# Reading a minibinder interface with TsaE

The target was the tRNA threonylcarbamoyladenosine biosynthesis protein TsaE from Robiginitomaculaceae: MHMQMNRRIDNEADMLAFGVSLARLFRAGDTVALTGDLGAGKTTLARGIIRELCGNIEVPSPTYTLIQTYDGPEFEIWHCDLYRLERPEEVHELGLIDVIDEALCLIEWPDRAGSLLPETALTLNIAFEDEGRLVKLTGDERWELRLENV

The starting design was a minibinder of 76 residues: MPPYVEVEIEALFDENGDVDVYFVKVYGIDRDGKVRVSAIARISGNQPPSESARQIREHIAQGAAFVRAQLEALAQ

Folding the sequences together gives this model.
């Protein structure tokens, strides 16, 4: 059994705000898989999440960096863009798998990790819709309860 | 002790003994010696060594700027 819900986002400010509201529900060991085309808003959403947890800091895109980590008040946040990953098993050498149960992992281009990401991950697909975005959230039933009031 | 930046480079070899990949890790260390932020890049070894060296230097520069900015924000 899985959960699916949709949210329409009209602009960048609303995408940031959506990230803020989601961040308040996240815990250590959560994995958030961010999908969508280039420019869809994956990094903007991640920025909202990271700023809510870590304060008003710069959150640049990790596309070229691959991984950026932030020391949150209760757990680390790993912001990853796997676009440039050549083989899924490289995530072991990067240390991502070692922290998956302890950190909040925000992962852009998650398909590059193959099957190595948790099946319990929350997936957010960001698609263009008219002049805004449609965010489709998919997860298991644990996410249904946690996202009930988003 | 003032905050600082630490860089770690791992080179992994293929079965022929050639470099397969570099992992370049840039850490922001606070005044208490705690890692507060990091930036990690993957740089292919399947290219001329001069190109790998260029990409490593670019990541060190960009990563250091990123972690320094984060360390400064945390100090406020």
């Amino acid at each position: 059994m899985h959960m699916q819900m949709n949210r329409r986002i009209d602009n960048e400010a609303d995408m940031l705000a959506f990230g803020v509201s989601l961040a308040r529900l996240f815990r250590a060991g959560d994995t958030v898989a961010l999908t969508g085309d280039l420019g869809a808003g994956k990094t903007t959403l991640a920025r909202g999440i990271i700023r809510e947890l870590c304060g008003n800091i710069e959150v640049p895109s990790p596309t070229y960096t691959l991984i950026q980590t932030y020391d949150g008040p209760e757990f680390e946040i790993w912001h990853c863009d796997l676009y440039r990953l050549e083989r899924p098993e490289e995530v072991h050498e990067l240390g991502l798998i070692d922290v998956i149960d302890e950190a909040l992992c925000l992962i852009e281009w998650p398909d590059r990790a193959g099957s190595l990401l948790p099946e319990t991950a929350l997936t957010l697909n960001i698609a263009f819709e008219d002049e805004g975005r449609l965010v489709k959230l998919t997860g298991d039933e644990r996410w249904e309860l946690r996202l009930e009031n988003v | 002790m003032p905050p600082y930046v630490e860089v770690e480079i791992e080179a992994l070899f293929d079965e022929n003994g050639d470099v397969d990949v570099y992992f370049v890790k840039v850490y922001g260390i606070d005044r208490d010696g705690k890692v507060r932020v990091s930036a990690i890049a993957r740089i292919s070894g399947n290219q001329p060594p001069s190109e790998s060296a260029r990409q490593i230097r670019e990541h060190i520069a960009q990563g250091a700027a990123f972690v320094r900015a984060q360390l400064e924000a945390l100090a406020q």

In the starting model, the binder's third strand paired with the target backbone between Thr65 and Asp71. On one side, the binder's sheet faced a largely acidic target patch containing Glu86, Arg87, Glu90, Glu93 and Leu94. On the other, the binder's helix rested Phe66 against the target's Pro60, Gln68 and Tyr70.

All structures and outcomes here were computed, so each verdict reflects a predicted interface and not a measured affinity. Every mutant was made from the best design so far and compared with it, and every substitution was in the binder.

## The pairing strand and its flanks

Let's talk about Arg36 to Asp, made together with His59 to Tyr. The pair was predicted to hurt binding and was set aside. Arg36 had formed a salt bridge with the target's Asp71. Aspartate kept the backbone hydrogen bond there but brought like charges together. In the binder's helix, His59 had only grazed target Thr65, whereas Tyr59 lay against target Tyr64. Repulsion was a plausible cause of the decline, although neither substitution was tested alone.

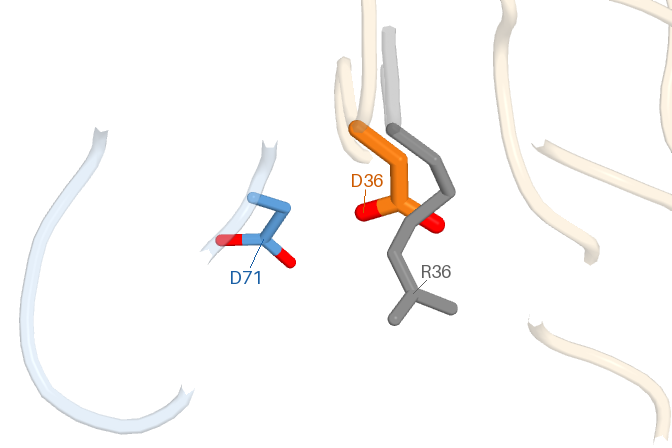
Arg36 to Asp beside target Asp71, with the old side chain in gray, the new one in orange and the target in blue. Each close-up shows one of several predicted models, with close polar atoms joined by dashes; only those that persist from model to model count as bonds in the text.

Ala41 to Ile in the binder: likely on par with the best design so far. Both residues made a backbone hydrogen bond with target Thr65, and the larger isoleucine also packed against it. The extra contact brought no apparent benefit, so alanine stayed.

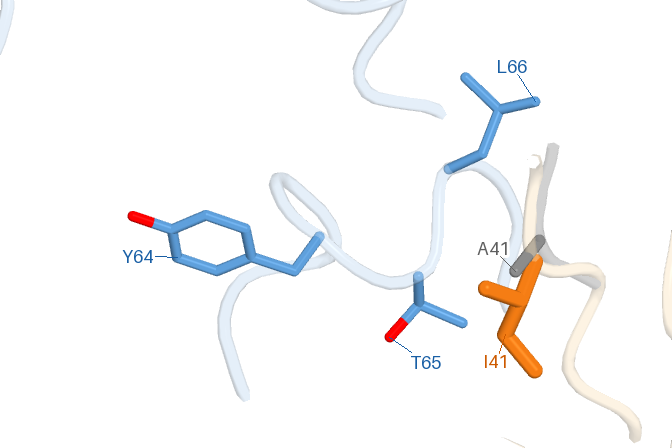
Ala41 to Ile, with target Tyr64, Thr65 and Leu66.

With Glu10 to His and Ala73 to Arg in place, the target was predicted to be engaged better than by the starting design. Glu10, on the first strand, had held a negative charge near target Glu93. Histidine removed that charge while making little contact itself. In the helix, Ala73 had scarcely reached target Ile57, but Arg73 packed against the target's Ile57 and Cys54 and hydrogen-bonded to the backbone of the latter. Relief of repulsion, longer reach or both may have helped. Both substitutions were carried forward.

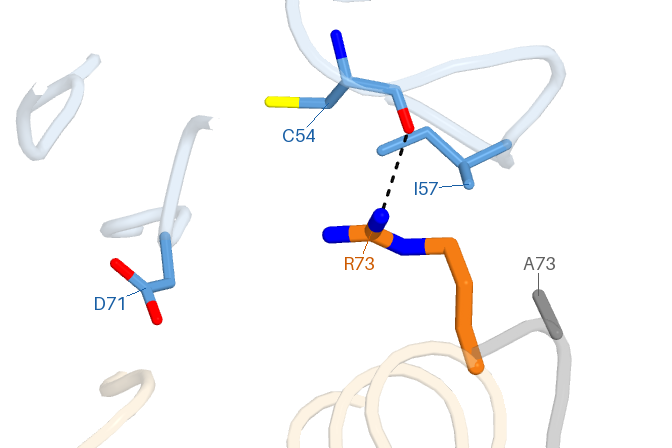
Ala73 to Arg, with target Cys54, Ile57 and Asp71.

## The second and third strands

As a result of Phe23 to Asn, predicted affinity was lost. From the second strand, Phe23 had covered the target's Glu90, Glu93 and Leu94, while asparagine only brushed the last two. Even an acidic patch offers nonpolar surface, here a leucine and the carbon stems of the glutamates, and a short polar residue probably buried it poorly. Phenylalanine was retained.

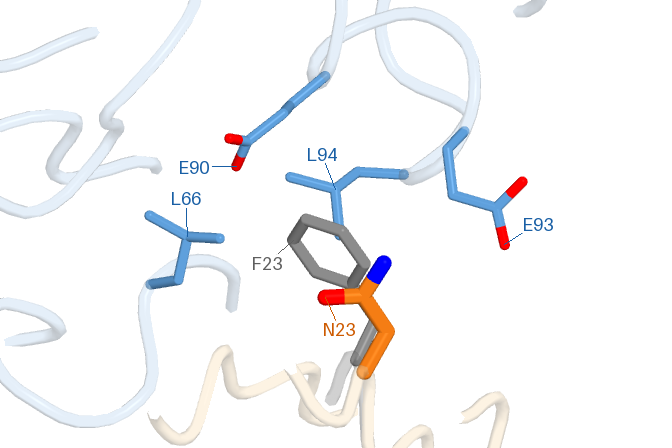
Phe23 to Asn, with target Leu66, Glu90, Glu93 and Leu94.

As long as Phe23 to Met and Arg36 to Asn were included, the binder was expected to fall far short of the best design so far. Methionine, though hydrophobic, found no lasting contact where the ring had packed. Asn36 made a backbone hydrogen bond with target Asp71 but could not replace arginine's salt bridge. Either loss could have contributed, and neither substitution was kept.

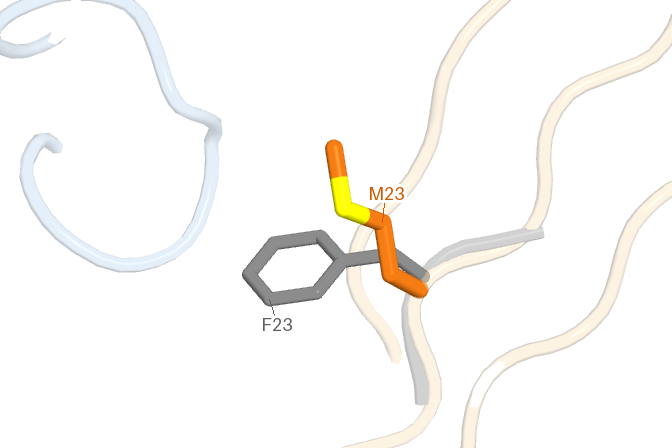
Phe23 to Met, with the old binder laid onto the new pose.

Consider Ala39 to His, which left predicted binding about the same. Alanine had made only glancing contact with the target, whereas histidine leaned on target Thr65 and hydrogen-bonded to target Gln68. Meanwhile, the binder's His59 lost its own packing against that threonine, so one contact may simply have replaced another. The design kept Ala39.

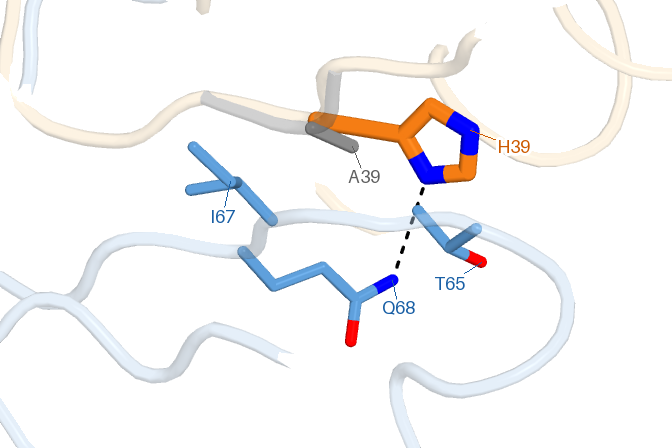
Ala39 to His, with target Thr65, Ile67 and Gln68.

## Facing the target loop from Arg84 to Arg87

Asp20 to Gly gave a binder likely level with the best design so far. Asp20, on the second strand, had formed a salt bridge with target Arg87 while sitting near the like charge of target Glu86. Glycine had no persistent contact. Losing an attraction and a repulsion together may have cancelled out, and the mutant was not adopted.

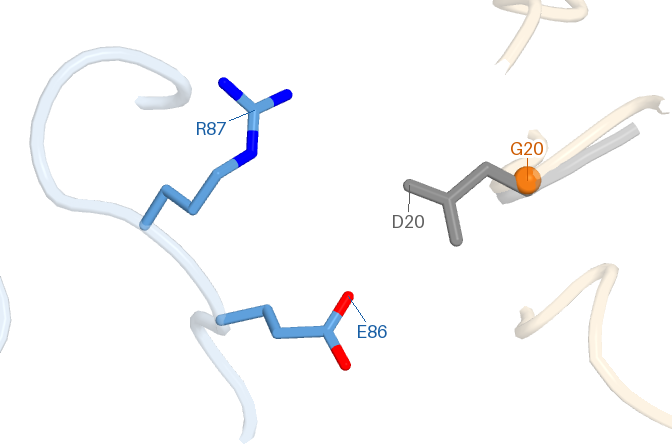
Asp20 to Gly, with target Glu86 and Arg87.

With Arg42 to Tyr in place, the modelled binder engaged the target better, and this became the best design so far. Arginine had formed salt bridges with the target's Glu86 and Glu90. Tyrosine gave these up, settled against the target's Leu66, Arg84, Leu85 and Glu86, and hydrogen-bonded to Glu86. Its backbone also paired with target Tyr64, against which the binder's Ala41 and Ile43 now packed. A ring with a polar tip seemed to seat this end of the third strand better than a flexible, complementary charge had.

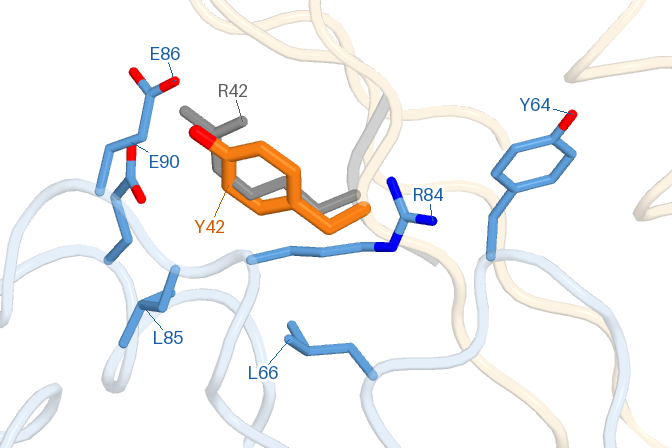
Arg42 to Tyr, with target Tyr64, Leu66, Arg84, Leu85, Glu86 and Glu90.

As a result of Tyr42 to Phe, a great deal of predicted affinity was lost. Phenylalanine lacks only the hydroxyl, yet both the hydrogen bond to target Glu86 and the backbone pairing with target Tyr64 disappeared. The ring still touched the target's Leu66 and Leu85 but exchanged Arg84 and Glu86 for Glu90 and Leu94. This suggested that the hydroxyl helped position the ring, and that aromatic bulk alone was insufficient. Tyr42 stayed.

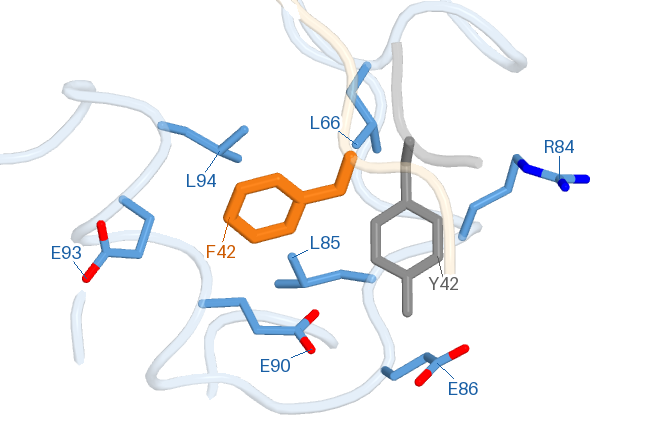
Tyr42 to Phe, with target Leu66, Arg84, Leu85, Glu86, Glu90, Glu93 and Leu94.

## Around target Thr69 and the end of the binder's helix

As long as Ser38 to Arg was included, the mutant was predicted to outbind the best design so far. Serine had hydrogen-bonded to target Thr69 through both backbone and side chain. Arginine preserved the backbone bonds and lay across the target's Thr69 and Trp78. Its long stem and flat, charged head are well suited to a tryptophan ring, which may explain the gain. Arg38 was carried forward.

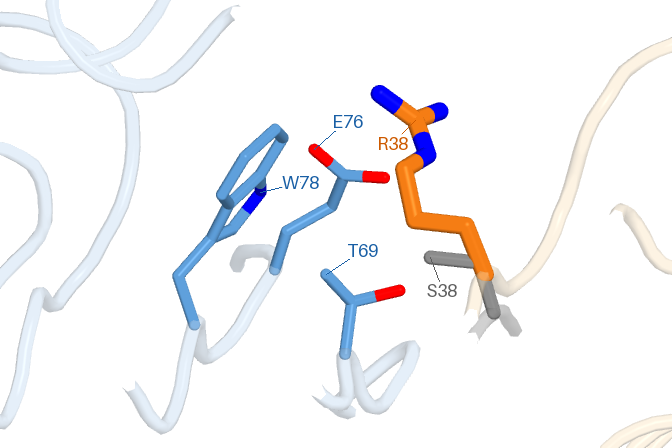
Ser38 to Arg, with target Thr69, Glu76 and Trp78.

Let's turn to Arg73 to Phe. It made no clear difference to computed binding. In the preceding model, Arg73 had hydrogen-bonded to the target backbone at Cys54 and Asp71. Phenylalanine instead packed against the target's Cys54 and Ile57. Polar bonding and nonpolar packing appeared to serve about equally here, and arginine remained.

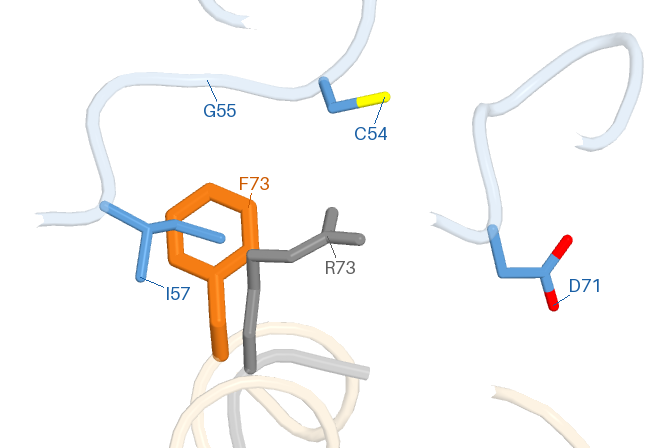
Arg73 to Phe, with target Cys54, Gly55, Ile57 and Asp71.

Val37 to Ala in the third strand: likely a better binder than the best design so far, and therefore kept. Valine had only skimmed the target's Thr69, Tyr70 and Asp71, and alanine skimmed just Thr69, so the local contacts did not explain the gain. Elsewhere, binder Gln55 acquired a hydrogen bond to target Tyr64, and binder Arg73 packed against target Cys54. The smaller residue may have let the binder settle differently.

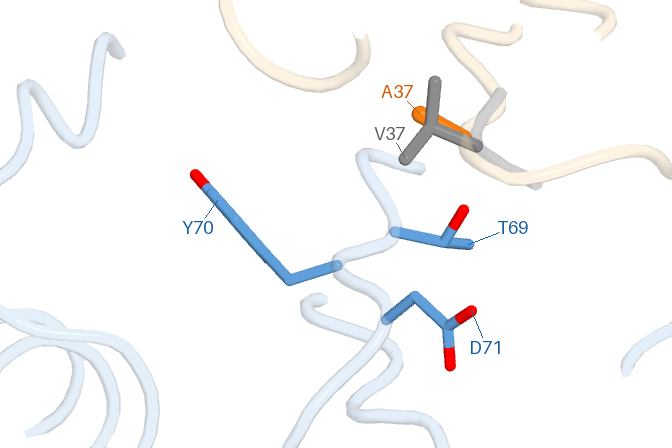
Val37 to Ala, with target Thr69, Tyr70 and Asp71.

## Across from target Glu90, Glu93 and Leu94

With Phe23 to Ile in place, the target was predicted to be engaged about as well as before. Isoleucine held on to target Leu94 but gave up the ring's packing against the target's Glu90 and Glu93, while binder Tyr42 gained hydrogen bonds nearby. Set beside the asparagine mutant, this suggested that covering the leucine mattered more than being aromatic. Methionine, in its double mutant, had not made that contact. Phe23 was retained.

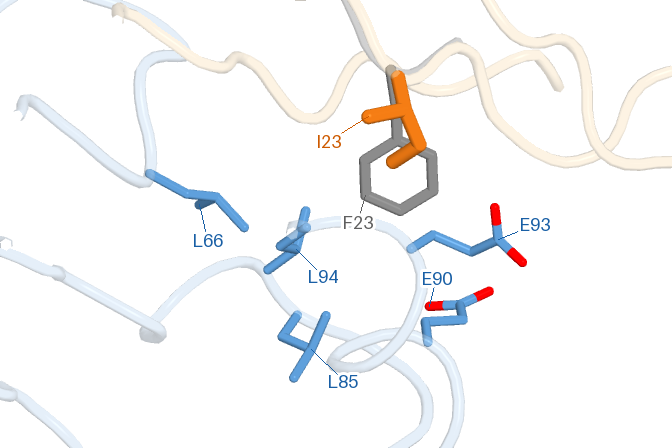
Phe23 to Ile, with target Leu66, Leu85, Glu90, Glu93 and Leu94.

As a result of Asp20 to Tyr, predicted affinity was neither clearly gained nor lost. The salt bridge with target Arg87 went, as did a like-charge approach to target Glu90. Tyrosine rested on both residues and hydrogen-bonded to the glutamate. Since glycine had also matched aspartate, position 20 appeared tolerant of very different side chains. It was left unchanged.

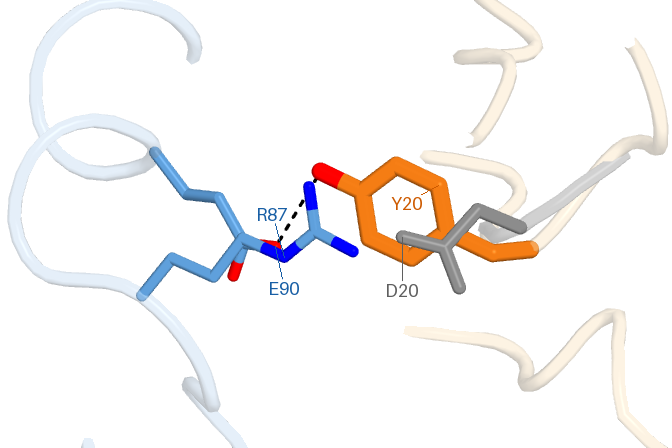
Asp20 to Tyr, with target Arg87 and Glu90.

As long as His10 to Arg was included, the binder was expected to track the best design so far closely. His10 by now hydrogen-bonded to target Glu93, and arginine turned this into a salt bridge. However, binder Lys25 lost its own salt bridge to the same glutamate. The target seemed merely to have changed partners, and His10 stayed.

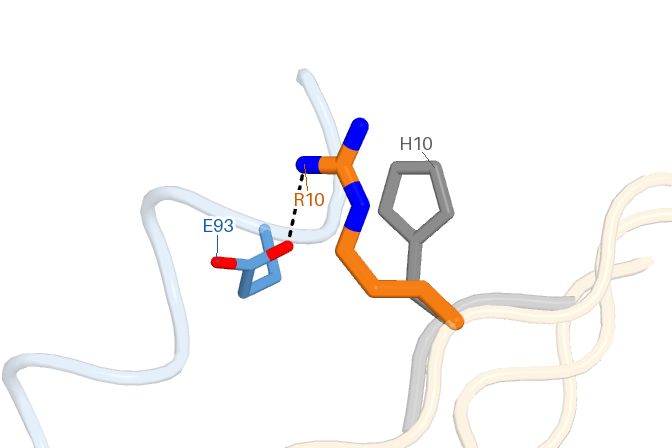
His10 to Arg, with target Glu93.

## Target Tyr64 and the adjoining strand

Let's talk about Ala41 to Glu combined with Gln55 to Ile. Together they hurt predicted binding and were dropped. Ala41 and Gln55 had both packed against target Tyr64, with the glutamine also hydrogen-bonding to it. Glu41 instead packed and hydrogen-bonded at target Thr65, and Ile55 had no stable target partner. The binder's Tyr42 lost its backbone pairing with Tyr64, and its Ile43 lost packing there, although its His59 gained some. Disturbing this cluster probably caused the decline, but the share of each substitution was unknown.

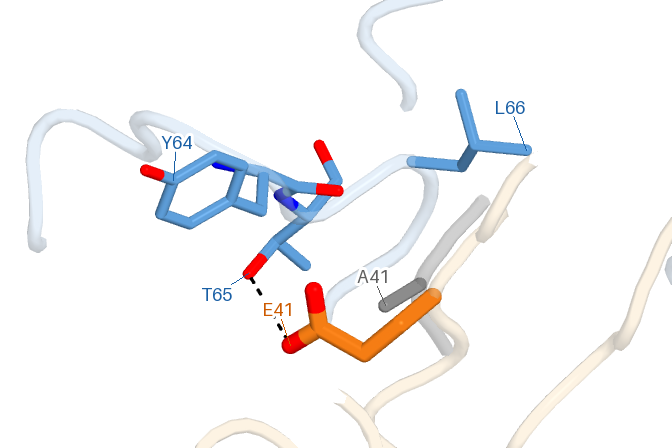
Ala41 to Glu, with target Tyr64, Thr65 and Leu66.

Glu58 to Ser in the binder's helix: likely on par with the best design so far. Glutamate had hardly reached target Tyr64, and serine made no sustained contact. There was apparently little to lose at this fringe position, and Glu58 remained.

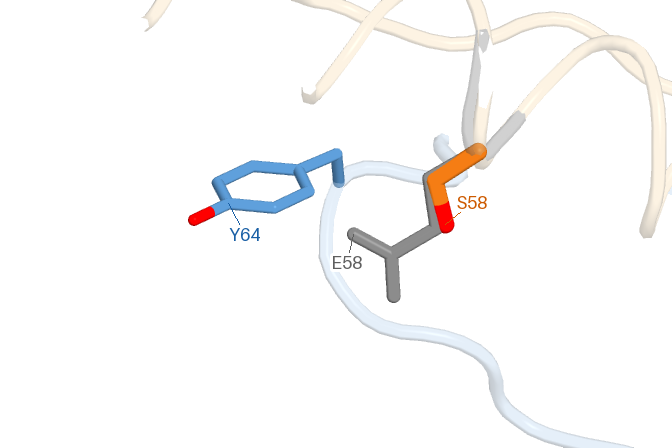
Glu58 to Ser, with target Tyr64.

With Arg38 to Val in place, the target was engaged far worse in the prediction. Arg38 had paired with the backbone of target Thr69, packed against the target's Thr69 and Trp78, and by this stage formed a salt bridge with target Glu76. Valine paired and packed with target Ile67 instead. The pose shifted, binder Arg36 took over the pairing with Thr69, and binder Phe23 came away from target Leu94. Valine generally suits strands, yet here the pairing appeared to slip by two residues. Arginine, and serine before it, may have helped set the register through side-chain contacts that valine did not reproduce. The mutant was discarded.

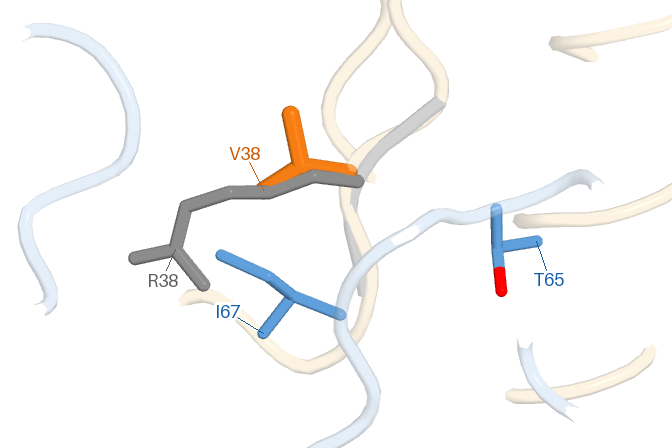
Arg38 to Val, with target Thr65 and Ile67 and the old binder laid onto the new pose.

## The whole interface

The best design overall combined Glu10 to His, Val37 to Ala, Ser38 to Arg, Arg42 to Tyr and Ala73 to Arg. It was predicted to bind far better than the starting design, and its interface was modelled with confidence.

Its sequence was: MPPYVEVEIHALFDENGDVDVYFVKVYGIDRDGKVRARAIAYISGNQPPSESARQIREHIAQGAAFVRAQLERLAQ

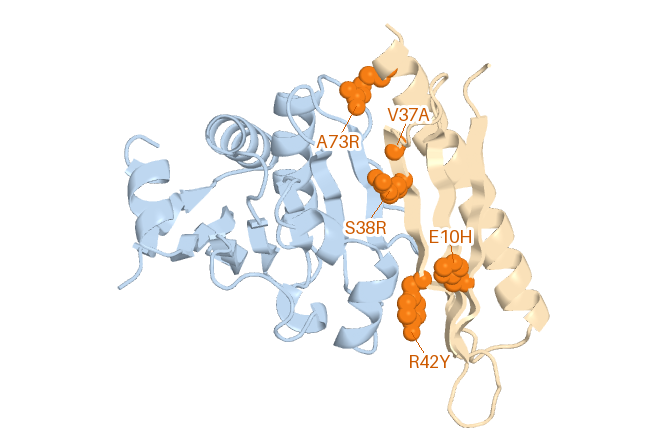
The whole final complex, with the target in pale blue, the binder in pale orange and side chains that differ from the start as orange spheres.

The predictions favored a binder strand paired in register with the target from Tyr64 to Thr69, through binder positions 38, 40 and 42. Arginine did best at 38, reaching the target's Glu76 and Trp78, and tyrosine did best at 42, against the target's Leu66 and Arg84 to Glu86. Alanine was preferred to valine at 37. Position 23 called for a hydrophobic side chain able to cover target Leu94, as phenylalanine and isoleucine did. The binder's Ile40 and Phe66 also packed at the interface but were never varied.

Less certainly, because the evidence came from double mutants, the predictions favored a positive residue at binder position 36 opposite target Asp71, histidine or arginine at 10, a large side chain at 73, and the binder's Ala41 and Gln55 around target Tyr64. Extra contacts at binder positions 20 and 39 brought little. The choices to avoid were phenylalanine at 42, valine at 38, a short polar residue at 23 and, probably, acidic residues facing the target's Asp71 or Glu93.